# A minibinder against methionine sulfoxide reductase MsrA

The target was peptide methionine sulfoxide reductase MsrA from Bacteroidota.

Target sequence, possibly one domain of the protein: MTKFNVLTEGESRVILGKGTESPGTSEFTASEENGTYVCKQCNQALYTSDSKFNSHCGWPSFDDEIDNSVTRVQDADGRRTEIVCSNCKGHLGHVFEGEMMTKKNIRHCVNGISMNFIDGGNELPAVIKEEQKDLSKFETATFGAGCFWCVEVLFQKLKGVESVESGYAGGKLKNPTYKMVCQGNTGSVEVTQIVFDPSIITYEKLADILFHVHDPTTLNQQGADKGTQYRSVIFYHSEEQKASAEKVLKEIDASNLWSNPIITAIEPINNYSKAEDYHQDYYNNNKSTNGYCNAVIGPKVAKFQLKYKNLIKE

Starting binder sequence: QNILDEFFDKHGRPSPEFLRRYEYLLENEEEFMKNGEDRELFYFYMEVMRLARQGMTPQEIDRYIF

Modelled complex:
């Protein structure tokens, strides 16, 4: 669990919202005190006073950073280079090259509000890091089963499912937009990508659930949704997953759960990209106000919870 | 195991118990809209009833909702 330092509203506007302090307002702009500047949010050491210089620009300026403490990110408009704390990604300011204000010819122009100063005689605070998940215990599954809003919310509820991401896979166009995929001519499939703990829920169980929660018998269609983007497909991530998916498909087909033959494609994972942020966790973000969420997705969620009550989180 | 077993009688019609719950939900709609699970349950009953009125069998309804 990550417990970064609590930020004031003003600090949040700059550090999280990428705002800029008014010039001349930081106590650090003219400071010559000996010590270390650390990230306000996570305490990572960013700059030493040795690299600080007077740029006369109204913000604290540094011509070097502590190794690996600062990450450069191109601004959206392409004109400036943003600098962020490498640990917490909090906004620091911008970096400029070629101004010839020091021999190093680099200026980190940093919002003072993004930093705390630690006097040279004092011990540095402990760096607050996000908890790193042990990804070696997790497995990834990728399924196409119609509208990914509907599929996302169902798998999110299962014990052992760590995360669910809505995305596109299987087409030739890299990083397609939702609009491009909706034209039905890209070959891309709406997919749900599931990160799960196989010691809690198996890949075979996820595949079994998949075959129970969508119609796997209709080519390039799921209910009223027609197009190749809605095709039933399992994108496997390993030969073991391929074998498991084939096994489950055969078992479901033999069970006569569905009146028509199962036509779900089983293909290697290819060209996955995350869908736009507004698609992520769509049902939960929109269910109180959205008619489609209430009338179409809500019944599926209720049925899922009744059917799989022993597998639901909480 | 079919979660709709208690929703329908042996002739495929909505059971008396389902109809009582359906009417109770309609009469208490505001209460069921207060949280997500109750809202989901409300819309589930509405959808099952809607599909039953269209003449769908319990088996067809069970498949359709997903």
């Amino acid at each position: 669990m990550t417990k970064f330092n609590v930020l004031t509203e003003g600090e949040s506007r700059v550090i999280l919202g990428k705002g800029t302090e008014s010039p001349g307002t930081s106590e650090f702009t003219a400071s010559e005190e000996n010590g270390t500047y650390v990230c306000k949010q996570c305490n990572q050491a960013l700059y030493t006073s040795d690299s600080k210089f007077n740029s006369h620009c109204g913000w604290p300026s540094f011509d070097d950073e502590i190794d690996n403490s600062v990450t450069r990110v191109q601004d959206a408009d392409g004109r400036r280079t943003e600098i962020v704390c490498s640990n917490c990604k909090g906004h620091l300011g911008h970096v400029f090259e070629g101004e010839m204000m020091t021999k190093k010819n680099i200026r980190h122009c940093v919002n003072g509000i993004s930093m705390n100063f630690i006097d040279g005689g004092n011990e540095l605070p402990a760096v607050i890091k996000e908890e790193q998940k042990d990804l070696s215990k997790f497995e990834t599954a990728t399924f196409g089963a119609g509208c990914f809003w509907c599929v996302e919310v169902l798998f999110q509820k299962l014990k052992g499912v760590e995360s669910v991401e809505s995305g596109y896979a299987g087409g030739k166009l890299k990083n397609p937009t939702y609009k491009m995929v909706c034209q039905g001519n890209t070959g891309s499939v709406e997919v749900t990508q599931i990160v799960f703990d196989p010691s809690i829920i198996t890949y075979e169980k996820l595949a079994d659930i998949l075959f129970h929660v969508h119609d796997p018998t209709t080519l390039n269609q799921q209910g009223a949704d027609k197009g190749t983007q809605y095709r039933s497909v399992i994108f496997y991530h390993s030969e073991e997953q391929k074998a498991s998916a084939e096994k489950v498909l055969k078992e479901i087909d033999a069970s006569n759960l569905w009146s028509n033959p199962i036509i779900t494609a089983i293909e290697p994972i290819n060209n996955y990209s995350k869908a736009e942020d507004y698609h992520q966790d769509y049902y939960n973000n929109n269910k109180s106000t959205n008619g489609y969420c209430n009338a179409v997705i809500g019944p599926k969620v209720a049925k899922f919870q009744l059917k799989y009550k022993n597998l639901i989180k909480e | 195991q079919n979660i709709l077993d208690e929703f329908f009688d042996k002739h495929g019609r909505p059971s008396p118990e389902f109809l009582r719950r359906y009417e109770y939900l309609l009469e208490n709609e505001e209460e069921f809209m207060k949280n997500g699970e109750d809202r989901e349950l409300f819309y589930f009953y509405m959808e099952v009833m809607r599909l039953a009125r269209q003449g769908m069998t319990p088996q067809e309804i069970d498949r359709y909702i997903f």

All structures and effects on binding described here were predicted by computer, not measured in a laboratory.

## Helix 2 and its partners

The starting design served as the template, the best design so far on which each variant was built. The first variant had histidine in place of Glu37, tyrosine in place of Arg39, and glutamine in place of both Glu40 and Asp62. Glu37 and Arg39, in helix 2, had only grazed the target. Their neighbor Glu40 had hydrogen-bonded to the target's Tyr283 and rested against Gly298 and Val301, while Asp62, in helix 3, had formed a salt bridge and a backbone hydrogen bond with the target's Lys303. Swapping in these four was predicted to leave a far weaker binder. No reliable bound structure emerged, so no single change could be blamed.

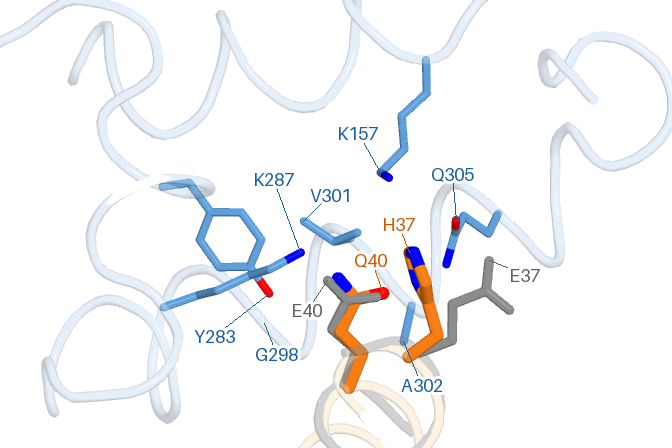
Glutamine in place of Glu40 and histidine in place of Glu37, laid onto the template's pose near the target's Tyr283, Val301 and Gln305, with old side chains gray, new ones orange and target residues blue. Each close-up shows one of several predicted models, with close polar atoms joined by dashes; some don't hold up in repeat predictions, and the text doesn't count them.

The next variant isolated glutamine in place of Glu40, the partner of the target's Tyr283. The predicted consequence for complex formation was a loss, though a smaller one. Gln40 kept the hydrogen bond and the contact with the target's Val301, but lost Gly298. Glutamine is nearly the same shape as glutamate but neutral, so the charge probably mattered, perhaps because a carboxylate accepts a stronger hydrogen bond from tyrosine.

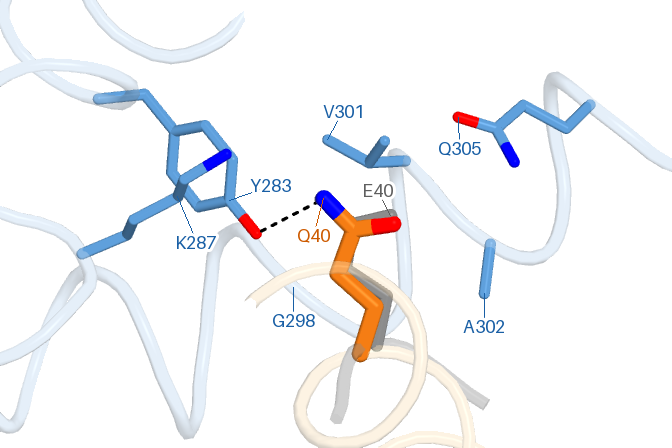
Glutamine in place of Glu40, near the target's Tyr283, Gly298 and Val301.

Another variant combined aspartate in place of Glu40, methionine in place of Asp62, lysine in place of Arg63 and leucine in place of Phe66. Arg63, in helix 3, had hydrogen-bonded to the backbone of the target's Leu257 and leaned on Trp258. Phe66, at the tail's tip, had touched the target's Leu154, Val213, Lys300, Lys303 and Phe304. Together, the changes greatly weakened predicted binding, and the binder found no convincing position. Shortening one acid and removing the other may have contributed.

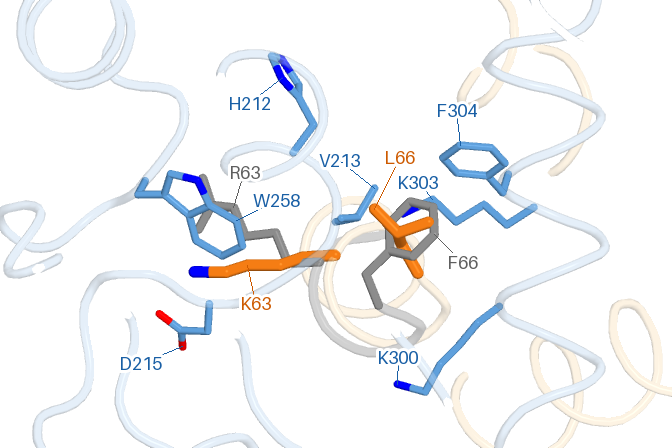
Leucine in place of Phe66 and lysine in place of Arg63, laid onto the template's pose near the target's Val213, Trp258 and Lys303.

Next came tyrosine in place of Gln1, serine in place of Arg39, leucine in place of Glu40 and asparagine in place of Tyr43. Gln1 and Arg39 had been marginal, whereas Tyr43, in helix 2, had lain against the target's Asn294 and Pro299. The computed verdict was a large loss, without a dependable complex. Leucine cannot replace the hydrogen bond from Glu40, and asparagine has no ring to lay on proline, so either could have been costly.

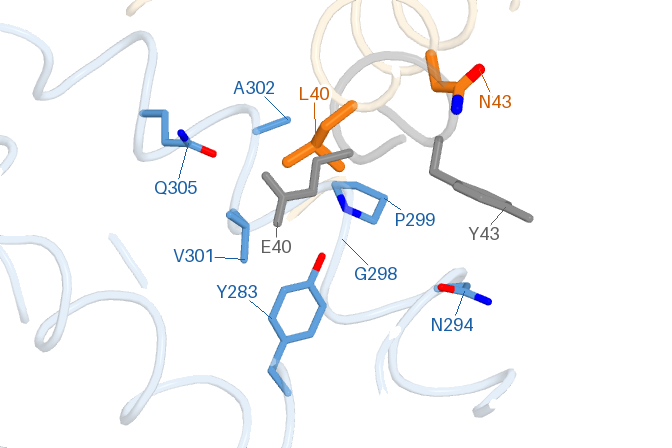
Leucine in place of Glu40 and asparagine in place of Tyr43, near the target's Tyr283, Asn294 and Pro299.

## The C-terminal tail and helix 3

One variant had glutamate in place of Ile65, a tail residue that had nestled against the target's Pro299, Lys300 and Lys303, with a backbone hydrogen bond to Lys300. This swap was predicted to leave a much weaker binder, with no trustworthy placement. Nearby lysines might seem to invite an acid, but their long stems are hydrocarbon. Isoleucine probably suited that surface, where a charge would be expensive to bury.

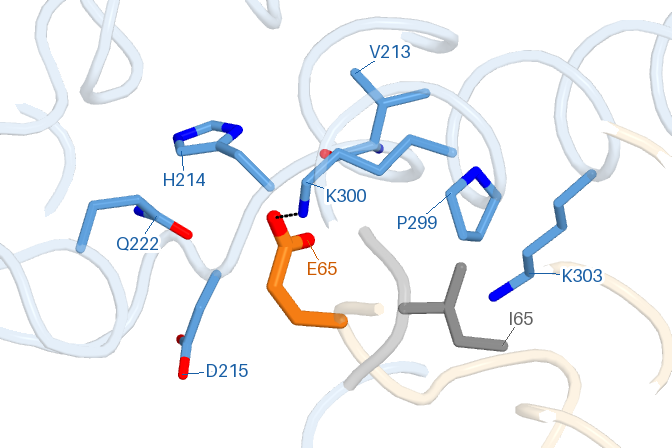
Glutamate in place of Ile65, near the target's Pro299, Lys300 and Lys303.

The following variant had isoleucine in place of Phe66, whose ring had reached the target's Leu154, Val213, Lys300, Lys303 and Phe304. Its predicted consequence for the complex was a gain. Ile66 kept the contact with the target's Val213 and a backbone hydrogen bond to Lys300, but traded the other packing partners for His214, Asp215 and Trp258. The backbone hydrogen bond of the binder's Ile65 also moved from the target's Lys300 to Lys303. The smaller, branched side chain apparently let the tail settle against a neighboring patch. This variant became the template.

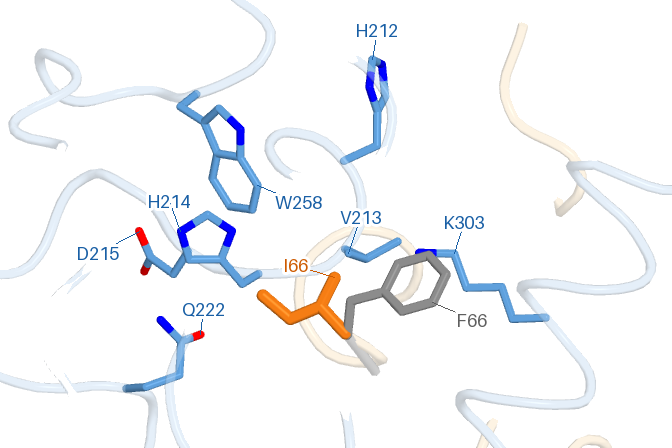
Isoleucine in place of Phe66, near the target's Val213, His214, Asp215 and Trp258.

Then came glutamate in place of Asp62, the salt-bridge partner of the target's Lys303. The change weakened predicted binding. Glu62 kept the backbone hydrogen bond and packed against Lys303, but its salt bridge moved to the target's Lys307, and the binder's Tyr43 picked up the target's Ala295. The extra methylene seemingly carried the charge away from its better partner.

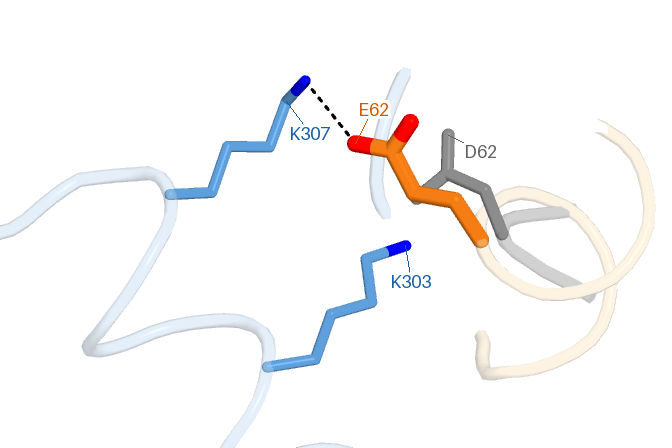
Glutamate in place of Asp62, beside the target's Lys303 and Lys307.

## The helix 2 face and the chain ends

A further variant had valine in place of Glu40, which had touched the target's Tyr283, Gly298 and Val301. The predicted verdict was a large loss. Val40 touched only the target's Gly298 and Ala302, and new contacts from the binder's Phe7 to the target's Leu306 and from Tyr43 to the target's Ala295 did not compensate. Since glutamine had kept the hydrogen bond and cost less, both polar reach and charge appeared to count.

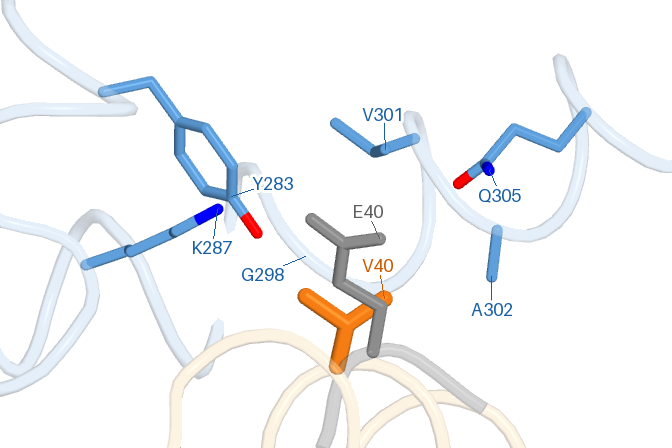
Valine in place of Glu40, near the target's Tyr283, Gly298 and Ala302.

The next set was valine in place of Arg39, phenylalanine in place of Tyr43, and tyrosine in place of both Phe44 and Ile65. Phe44, in helix 2, had covered the target's Pro299, Ala302, Lys303 and Leu306, and Tyr43 and Ile65 had also met Pro299. Swapping these in was expected to leave a far weaker binder, and no clear binding arrangement appeared. An added hydroxyl at 44 or a bulky ring at 65 may have disturbed this nonpolar cluster.

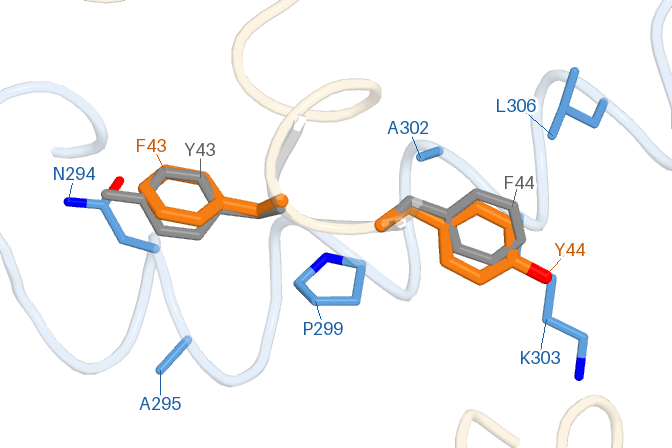
Tyrosine in place of Phe44 and phenylalanine in place of Tyr43, near the target's Pro299, Ala302 and Leu306.

Another variant had aspartate in place of Glu47, a helix 2 residue that had touched only the target's Pro299. The modelled consequence was a large loss. Asp47 still touched that proline, so the contacts did not explain the result. Aspartate offers less hydrocarbon surface and is less favorable in helices, and either might have mattered.

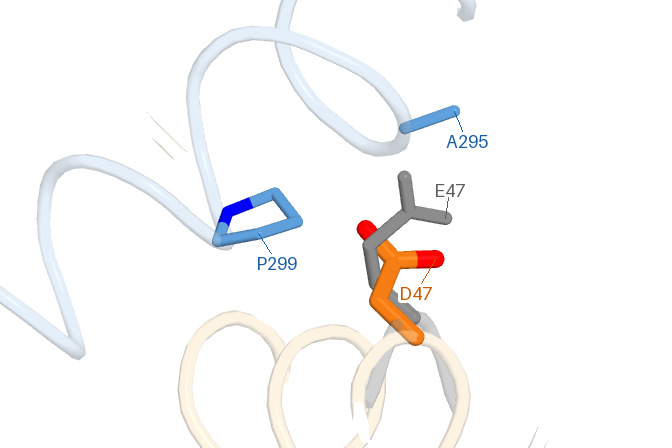
Aspartate in place of Glu47, beside the target's Ala295 and Pro299.

Then followed serine in place of Gln1, valine in place of Tyr43, arginine in place of Phe44 and asparagine in place of Ile65. Gln1 had just brushed the target's Lys307, while the other three had surrounded its Pro299. These changes sharply weakened predicted binding and left the binder's position uncertain. Shrinking one of those three side chains and making two polar plausibly dismantled the packing.

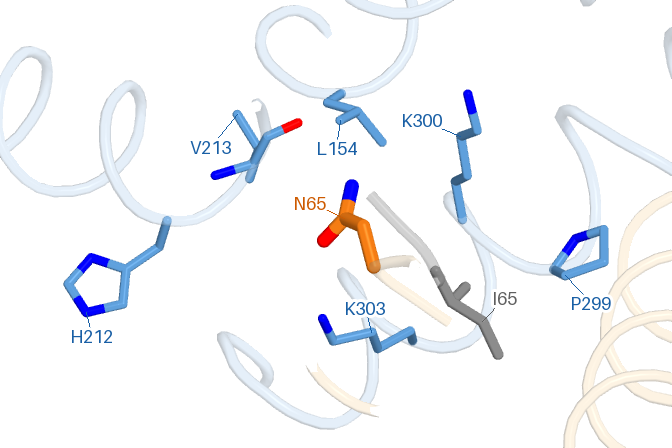
Asparagine in place of Ile65, laid onto the template's pose near the target's Pro299, Lys300 and Lys303.

Another combination was proline in place of Ile3, phenylalanine in place of Tyr43, leucine in place of Phe44 and lysine in place of Arg63. Ile3, in the N-terminal loop, had lain against the target's Lys303, Leu306 and Lys307. Tyr43 and Phe44 had flanked the target's Pro299, and in this template Arg63 had touched only its Trp258. The computed verdict was a gain. Pro3 and Phe43 kept their predecessors' partners, while Leu44 kept all but the target's Leu306. Lys63 packed against the target's Leu257 and Trp258 and restored the hydrogen bond to the Leu257 backbone. Preserving nonpolar packing while regaining that bond may have helped, but no change could be credited alone. All four entered the template.

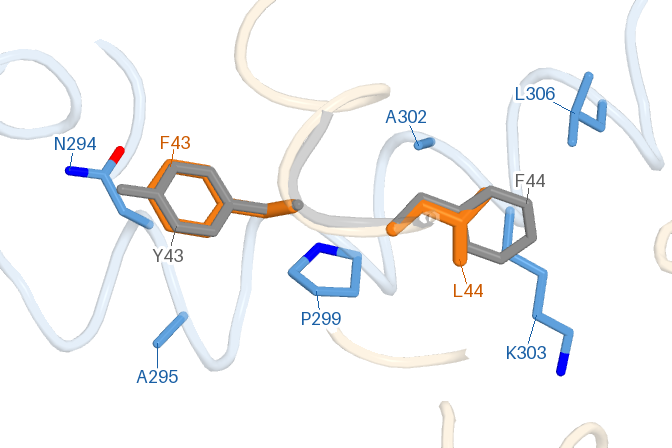
Leucine in place of Phe44 and phenylalanine in place of Tyr43, near the target's Asn294, Pro299 and Ala302.

## Helix 1 and the surface around the target's Pro299

One variant had lysine in place of Glu29, a helix 1 residue without any lasting target contact. The swap was predicted to leave an about equally good binder. Lys29 also stayed clear of the target, which likely explained why reversing the charge mattered so little. The template kept Glu29.

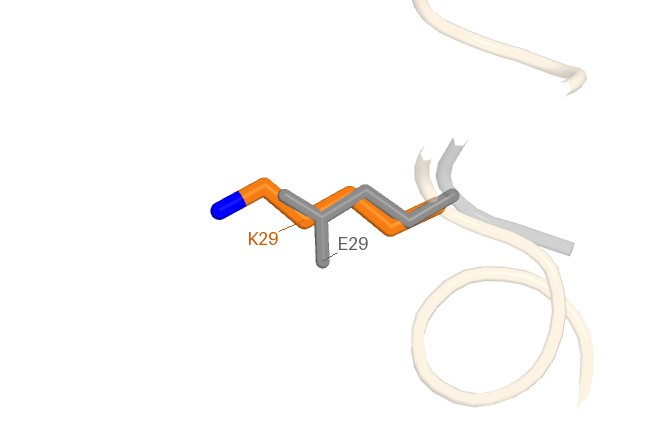
Lysine in place of Glu29, with no target residue close enough to draw.

Next was leucine in place of Glu47, the neighbor of the target's Pro299. The predicted consequence was essentially no difference. Leu47 touched the same proline, so a negative charge seemed unnecessary. Leucine and glutamate both offer more hydrocarbon than aspartate and both suit helices, which could account for all three results. The template kept Glu47.

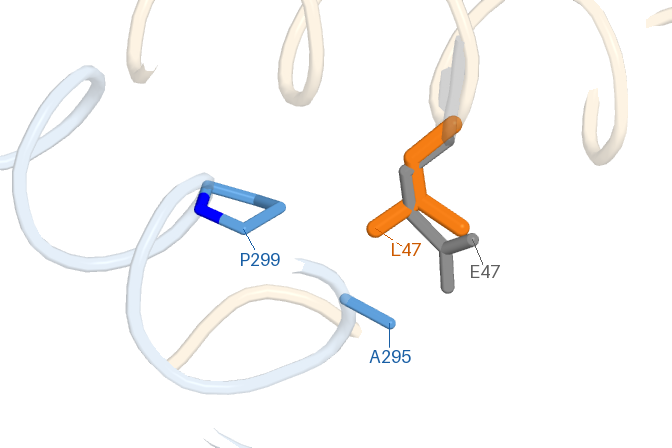
Leucine in place of Glu47, beside the target's Ala295 and Pro299.

A further variant joined lysine in place of Arg39, aspartate in place of Glu47, glycine in place of Asp62 and phenylalanine in place of Lys63. Arg39 had skimmed the target, and the other three had engaged its Pro299, Lys303, and Leu257 with Trp258, respectively. The set greatly weakened predicted binding, yielding no credible complex. Asp47 had already been costly alone, and removing the charged side chains at 62 and 63 may have added to the damage.

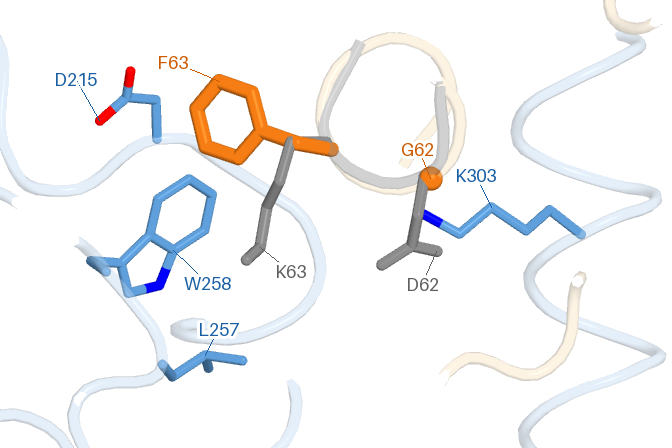
Phenylalanine in place of Lys63 and glycine in place of Asp62, laid onto the template's pose near the target's Leu257, Trp258 and Lys303.

Then came valine in place of Leu44, which had packed against the target's Pro299, Ala302 and Lys303. The predicted verdict was a large loss. Val44 no longer reached Lys303. The binder's Arg39 gained contacts with the target's Lys287 and Asn294, and Glu40 a salt bridge to that lysine, without making up the difference. Valine was probably too short, and its branching near the backbone also suits a helix poorly.

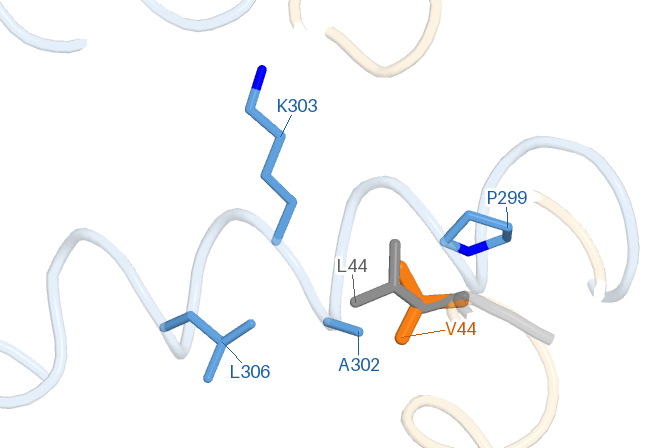
Valine in place of Leu44, near the target's Pro299, Ala302 and Lys303.

## The interface as a whole

The best design carried Pro3, Phe43, Leu44, Lys63 and Ile66. It was predicted to bind better than the starting design, with a confidently modelled interface.

Its sequence: QNPLDEFFDKHGRPSPEFLRRYEYLLENEEEFMKNGEDRELFFLYMEVMRLARQGMTPQEIDKYII

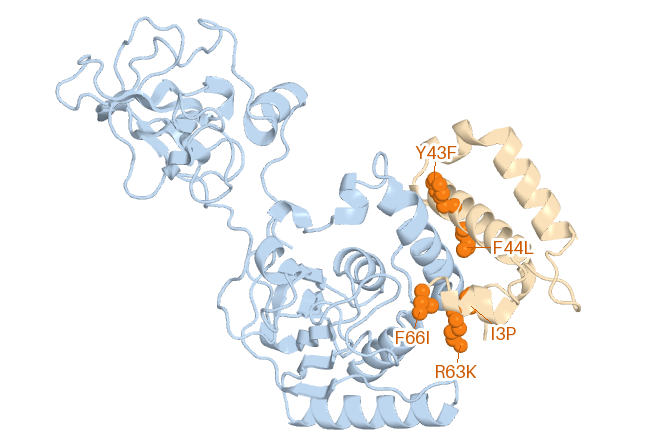
The whole final complex, with the target pale blue, the binder pale orange and side chains that differ from the start as orange spheres.

The predictions favored nonpolar packing around the target's Pro299 and Lys303, supplied by the binder's Phe43, Leu44 and Ile65, with glutamate or leucine at 47. At the tail's tip they preferred isoleucine to phenylalanine, resting against the target's Val213 and Trp258. They also favored two precisely placed acids: Glu40 facing the target's Tyr283, and Asp62 facing its Lys303. Pro3 against the target's Leu306 and Lys63 against its Leu257 and Trp258 fitted well, though, like Phe43 and Leu44, they were favored only as part of a group.

The changes to avoid, by these predictions, were neutralizing Glu40, lengthening Asp62, shortening position 44 to valine, putting aspartate at 47 and placing an acid at 65.